User: The target is large ribosomal subunit protein uL29 from Candidatus Peregrinibacteria: MAKLPTIAEVRKMSVEDLRTEVAIIRRQAAEVRLSVELSKEKDTSKMKKLRKHLAQLLTVLQEKGSEGEKAAPKKPANSLSKKAKASKIPAQS

The starting nanobody, numbered sequentially along its chain, is: QVQLQESGGGLVQAGGSLKLSCTASGLTFSTYNVGWFRQIARKKREFVASISSRDGRPNYLDSVKGRFIISRDDAKNTLYLQMNSLKPEDTAVYYCAASRSLLPHLYDYLIDYWGQGTQVTVSS

Folding the sequences together gives this model.
């Protein structure tokens, strides 16, 4: 049985901590994957749990990113920016 | 190689106290979330307490809050668990654990290193 934090527990983490945790879990998963491939380590259950946890983190991070950040318009296609800049061009796709 | 070595377990009367220690070699505790799990007979290991690497914030299993105090001494690379007001249901093998995770609790699949365990038995 997978033992994962509930999504509610993950939602208590700050965006900054979530980003850091994602990076840590990705590194851990890569290390485990390499160890399994190189040494014939047969225990893949940790990798599966790590991947599930990573998916959970990314889901919450995306939710908080949408909520806590304004979508940075990407790129103003063009503009009178030579003068006053004003991007009436919509956000990037 | 990394080793976590627990000590301080033993037999104690209900209401008594014990202090567990976990000394690390090959690992610097200050860069890991560290904590304690316990395994009560016929049950899965359960989280007991942790201390965050980033801000030193402790977290506790609800049933031990107010009775157990986790601390660490970075100079000695040692983690402690002061266990007060012990109850028979605290009887378990206690394991030291270290993880890179930032979650406020330690989860067993996120543990990078485990200790060998030390038995705590609380008689009524």

Reply: Every structure and change in binding described here is predicted, not measured.

User: Would Tyr109Phe in CDR3 hurt the nanobody's grip on the target?

Reply: No, it is predicted to improve it. Phenylalanine keeps tyrosine's packing against the target's Leu4, Lys49, Leu50 and His53 and adds Pro5. This largely nonpolar pocket seems to prefer a ring without a hydroxyl. The mutant becomes the running best.

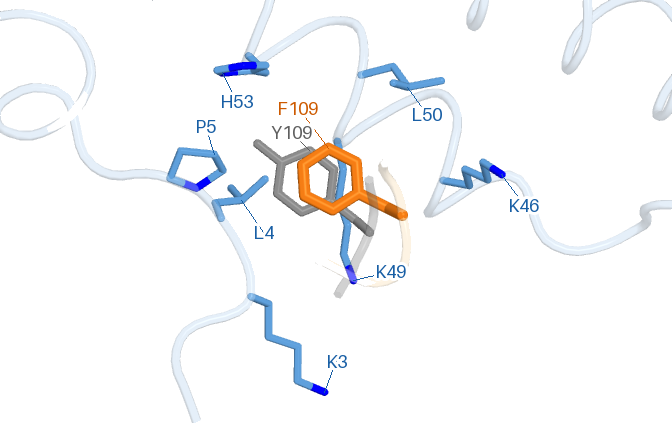
Tyr109Phe (old side chain gray, new orange) among the target's Leu4, Pro5, Lys49, Leu50 and His53 (blue). The close-ups each come from a single predicted structure, whose polar contacts are dashed; the text counts only contacts that most of the models share.

User: True or false: relative to the running best, Leu110Ile in CDR3 would favor binding.

Reply: False; predicted binding barely changes. Isoleucine keeps the backbone hydrogen bond to the target's Gln28 but loses the packing on His53, which apparently matters little. Leu110 stays.

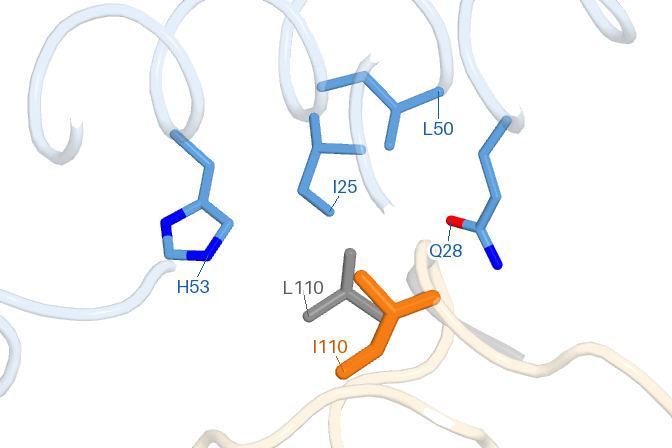
Leu110Ile beside the target's Gln28 and His53.

User: Suppose Ser101Arg were present in CDR3. Would the nanobody become a poorer binder?

Reply: Yes, a far poorer one in the predictions. Serine hydrogen-bonds to the target's Glu21, whereas the mutant cannot be placed reliably on the target. Arginine's charge should suit glutamate, so bulk is the likelier problem. Ser101 stays.

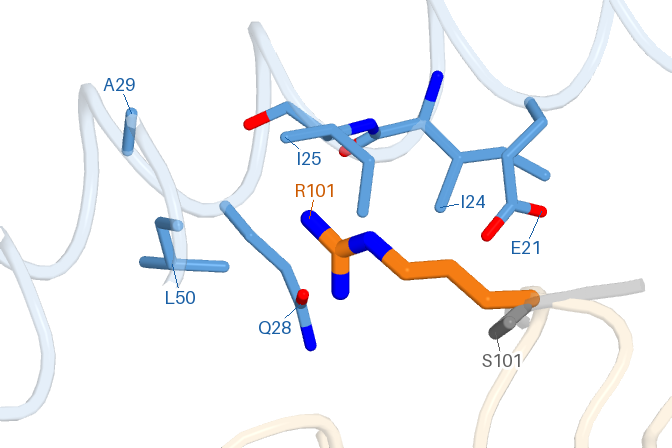
Ser101Arg, overlaid on the earlier pose, near the target's Glu21, Ile24 and Ile25.

User: Would Pro58Thr in CDR2 with His105Lys in CDR3 hurt its grip?

Reply: No, the modelled grip improves. Histidine only grazes the target's Glu9, while the positively charged lysine forms a salt bridge with it. Position 58 makes no lasting contact either way. The bridge is a plausible cause, but neither substitution is tested alone. Both join the running best.

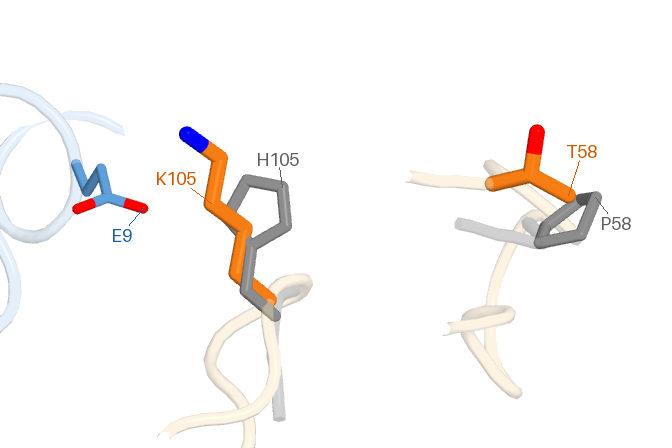
His105Lys and Pro58Thr, shown with the target's Glu9.

User: True or false: Phe109Leu would favor binding.

Reply: False; it is expected to disfavor binding. Leucine gains the target's Lys46, and the binder's Leu103 picks up the target's Met13, but position 109 loses Pro5 and His53. A smaller side chain probably cannot span the pocket as the ring does. Phe109 stays.

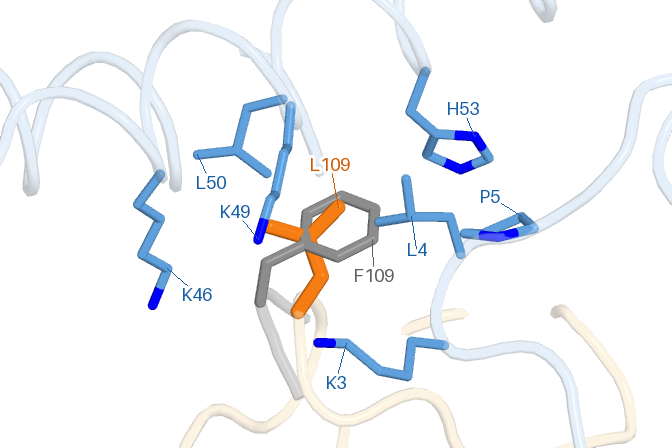
Phe109Leu among the target's Pro5, Lys46, Leu50 and His53.

User: With Asp112Val in CDR3, would it be a poorer binder?

Reply: No, a better one, as computed. Aspartate's hydrogen bond to the target's Gln28 gives way to valine packing, and the binder's Phe109 gains a backbone hydrogen bond to Gln28. Removing the charge may let the loop settle more closely. This becomes the running best.

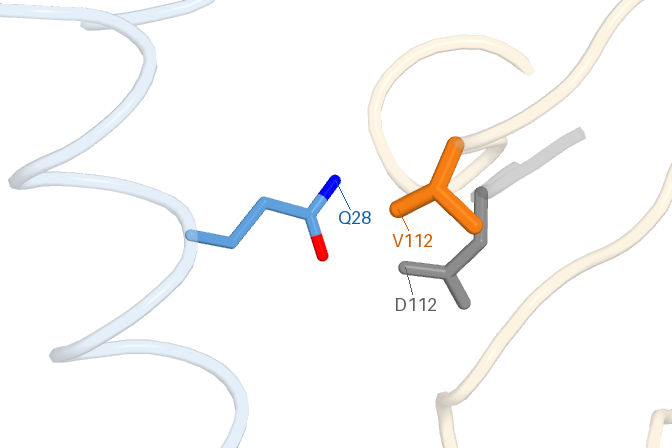
Asp112Val next to the target's Gln28.

User: Would Ser52Asn in CDR2 weaken its hold?

Reply: No, predicted binding holds steady. Neither residue keeps contact with the target. The binder's Leu103 picks up the target's His53, without evident benefit. Ser52 stays.

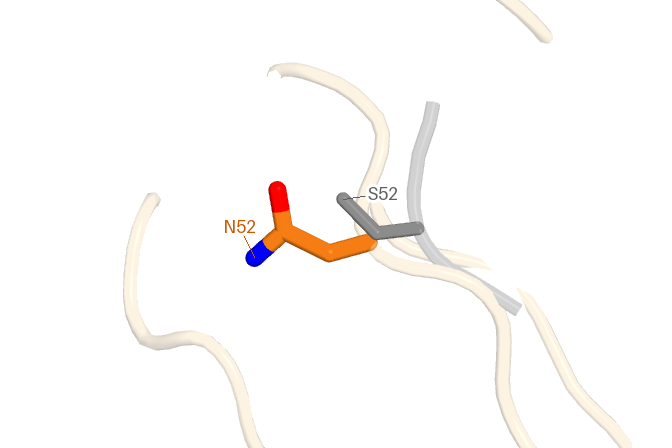
Ser52Asn, with no target residue near enough to show.

User: True or false: Arg100Asn with Tyr107Ile, both in CDR3, would favor binding.

Reply: False; the pair lowers predicted binding. Position 100 trades a salt bridge with the target's Glu31 for a hydrogen bond to Gln28. Tyr107 packs on the target's Lys3, Leu4 and Pro5 and hydrogen-bonds to Glu9, whereas isoleucine reaches only Pro5. The binder's Phe109 also loses its backbone bond. Either substitution could be responsible, and neither is kept.

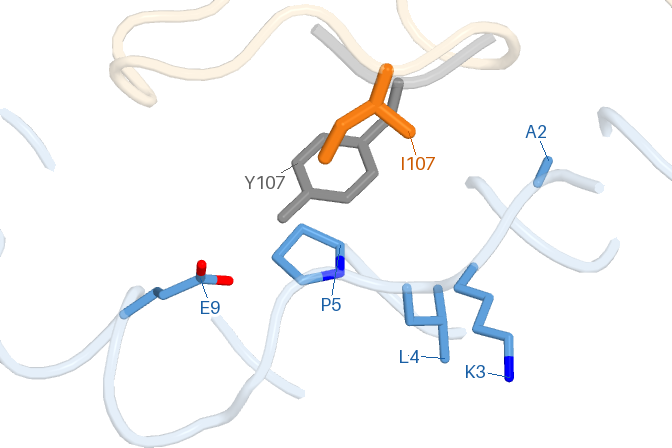
Tyr107Ile beside the target's Lys3, Leu4, Pro5 and Glu9.

User: Suppose Phe109Tyr restored the original residue. Would this be a poorer binder?

Reply: Yes, a poorer one by prediction. The backbone bond to the target's Gln28 survives, but the Pro5 contact disappears, as it does with leucine. Reaching Pro5 may be what sets phenylalanine apart, and it stays.

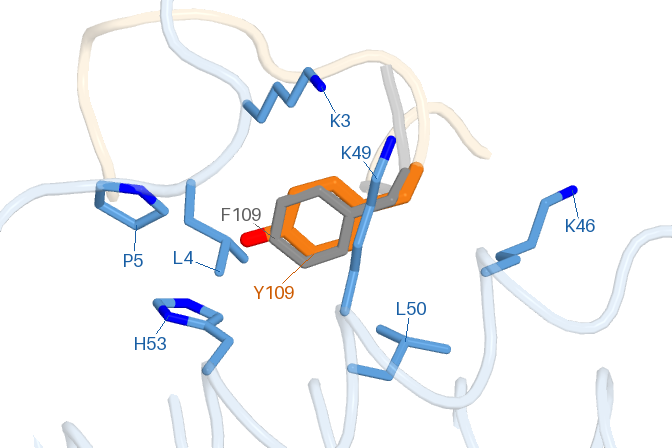
Phe109Tyr among the target's Leu4, Pro5, Leu50 and His53.

User: Would Tyr107Asn hurt the grip?

Reply: Yes, it is expected to weaken binding. Asparagine touches only the target's Pro5, giving up Lys3, Leu4 and the hydrogen bond to Glu9. Polarity alone apparently cannot replace the reach and flat surface of tyrosine, which stays.

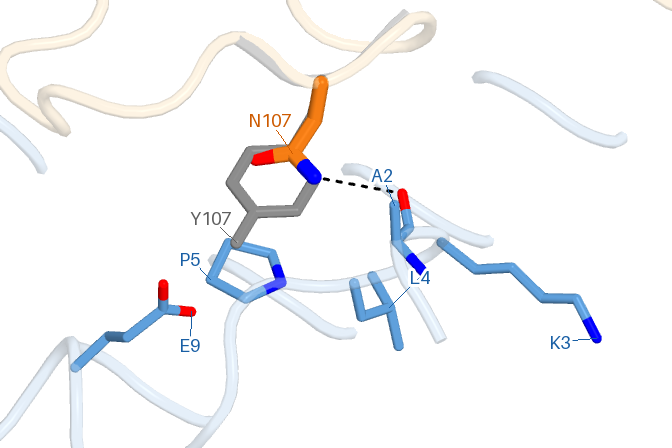
Tyr107Asn near the target's Lys3, Leu4, Pro5 and Glu9.

User: True or false: Tyr32Phe in CDR1 with Val112Asp would favor binding.

Reply: False; modelled binding weakens. Position 32 has no stable target contact before or after. Aspartate regains its hydrogen bond to the target's Gln28, but valine's packing and the binder's Phe109 backbone bond vanish. That reverses the earlier gain, making position 112 the likelier cause. Neither is kept.

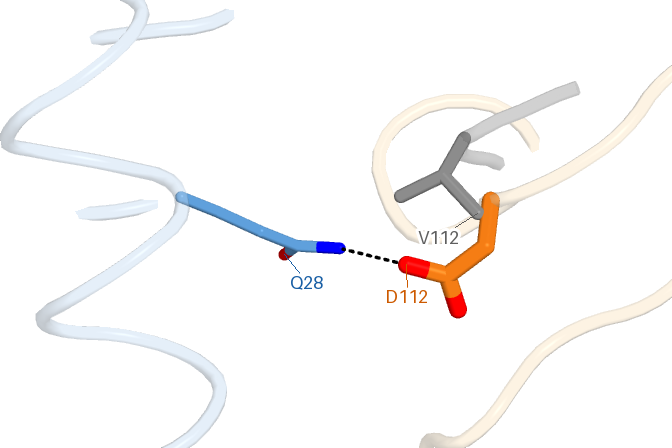
Val112Asp beside the target's Gln28.

User: Suppose Val34Thr in CDR1 and Pro104Asn in CDR3 were present. Would it bind more poorly?

Reply: No, it is predicted to be about as good as before. Neither position engages the target steadily, which may explain the tolerance for polar replacements. The running best is unchanged.

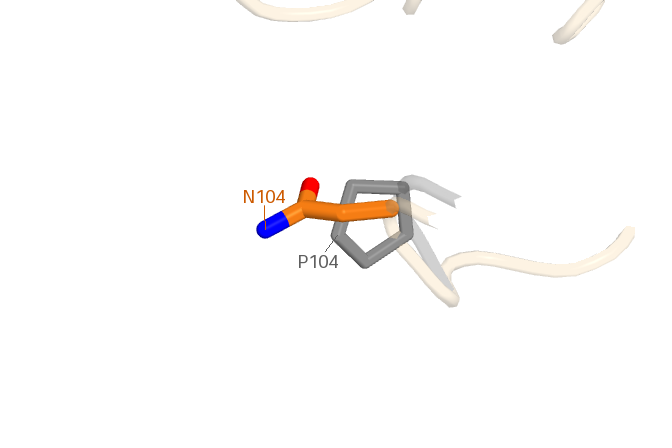
Pro104Asn, with no target residue close enough to draw.

User: Would Ser52Asn with Val112Asp loosen its grip?

Reply: Yes, the computed grip weakens. Position 52 remains out of contact, while aspartate again hydrogen-bonds to the target's Gln28 at the expense of valine's packing and the binder's Phe109 backbone bond. Since Ser52Asn alone is neutral, Val112Asp probably explains the loss. Neither is kept.

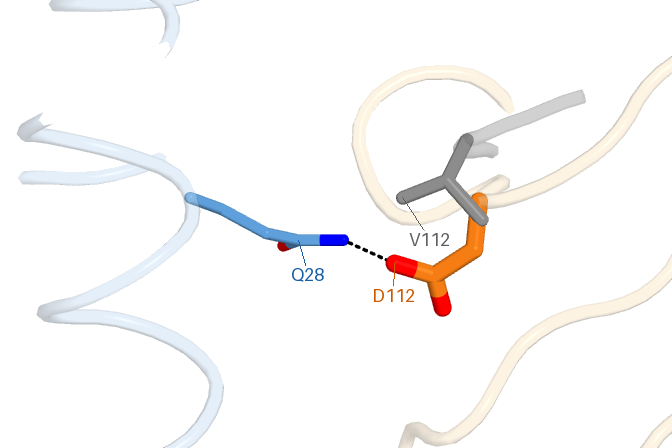
Val112Asp with the target's Gln28.

User: True or false: Leu102Glu in CDR3 would favor binding.

Reply: False; it is predicted to disfavor binding strongly. Leucine packs on the target's Asp17 and Thr20, and its backbone hydrogen-bonds to Glu21. The mutant has no dependable bound arrangement, plausibly because Asp17 and Glu21 repel another negative charge. Leu102 stays.

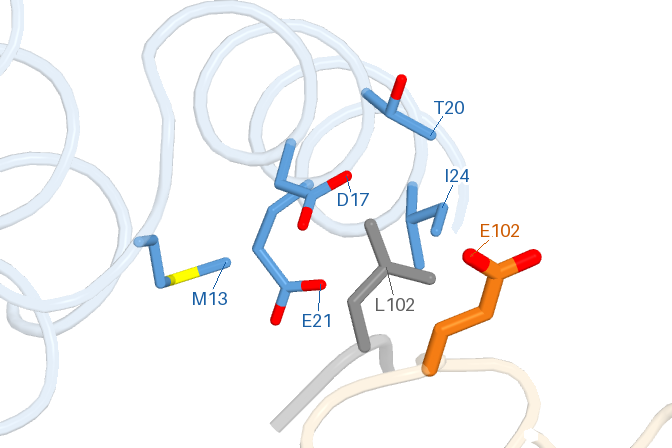
Leu102Glu, overlaid on the earlier pose, near the target's Asp17, Thr20 and Glu21.

User: Suppose Leu102Ser and Asp108Gly, both in CDR3, were present. Would it be a poorer binder?

Reply: Yes, a poorer one in the model. Serine keeps the backbone bond to the target's Glu21 and adds a side-chain bond, but loses the packing on Asp17 and Thr20. Glycine removes a glancing contact with the target's Lys49. The lost packing may outweigh the new bond, though the substitutions are not separated. Neither is kept.

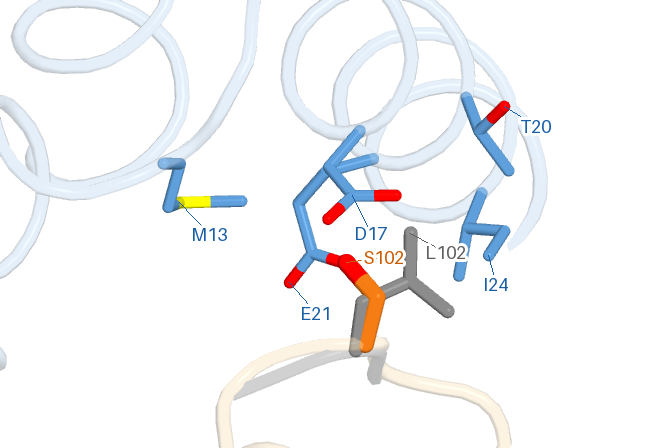
Leu102Ser beside the target's Asp17, Thr20 and Glu21.

User: Would Tyr107Leu with Phe109Tyr hurt its grip?

Reply: Yes, predicted binding falls sharply. Leu107 retains only the target's Pro5, losing Lys3, Leu4 and Glu9, while Tyr109 loses Pro5. Phe109Tyr is unfavorable alone, and the further loosening around the target's N-terminus probably compounds it. Both are dropped.

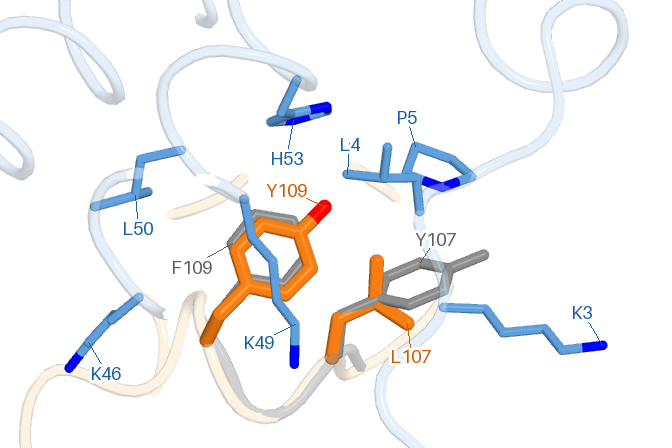
Tyr107Leu and Phe109Tyr near the target's Lys3, Leu4, Pro5 and His53.

User: True or false: Leu102Gly with Tyr107Phe would favor binding.

Reply: False; expected binding is much weaker. Glycine keeps the backbone bond to the target's Glu21 but has no side chain to pack on Asp17 and Thr20. Phenylalanine preserves the ring's packing but lacks the hydroxyl that bonds to the target's Glu9. The binder's Leu110 also leaves the target's His53. The damage cannot be assigned to one substitution, and neither is kept.

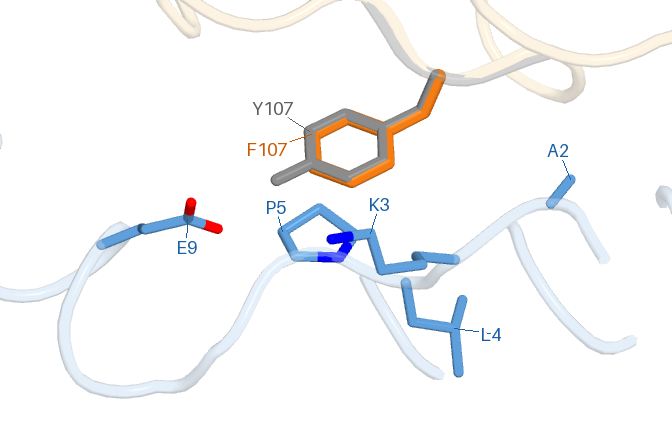
Tyr107Phe beside the target's Lys3, Leu4, Pro5 and Glu9.

User: Which design is best overall?

Reply: The one carrying Pro58Thr, His105Lys, Tyr109Phe and Asp112Val. It is predicted to bind far better than the start, with moderate confidence in its interface. Its sequence is: QVQLQESGGGLVQAGGSLKLSCTASGLTFSTYNVGWFRQIARKKREFVASISSRDGRTNYLDSVKGRFIISRDDAKNTLYLQMNSLKPEDTAVYYCAASRSLLPKLYDFLIVYWGQGTQVTVSS

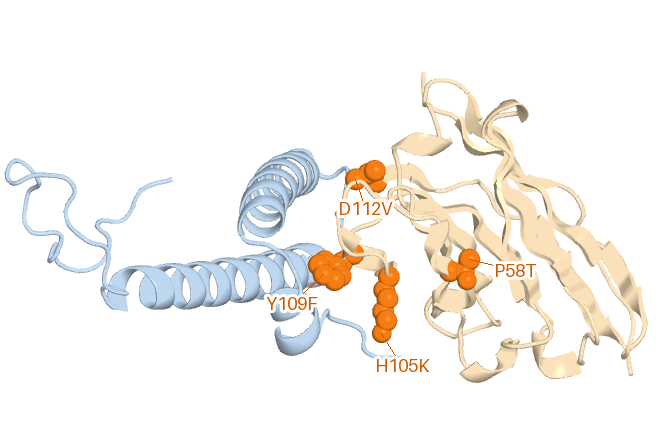
The final complex, with the target pale blue, the binder pale orange and the changed side chains as orange spheres.

User: What does this target want from a binder?

Reply: The predictions favor an interface carried by CDR3. The binder's Phe109 fills the pocket between the target's N-terminal loop and the helix bearing Leu50 and His53, while Tyr107 covers that loop and bonds to Glu9. Beside the target's Glu21, the binder does best with small, polar Ser101 and hydrophobic Leu102. Against the target's Gln28, nonpolar Val112 beats aspartate.

Positive charges complement the target's acidic residues: the binder's Arg54 pairs with Asp17 and Arg100 with Glu31, though neither is tested alone. Lys105 may help near the target's Glu9, but its salt bridge is not evident in the final model.

The predictions argue against arginine at binder position 101, negative charge at 102 or 112, smaller side chains at 107 or 109, and a hydroxyl at 109. Extra hydrogen bonds do not appear to repay lost packing.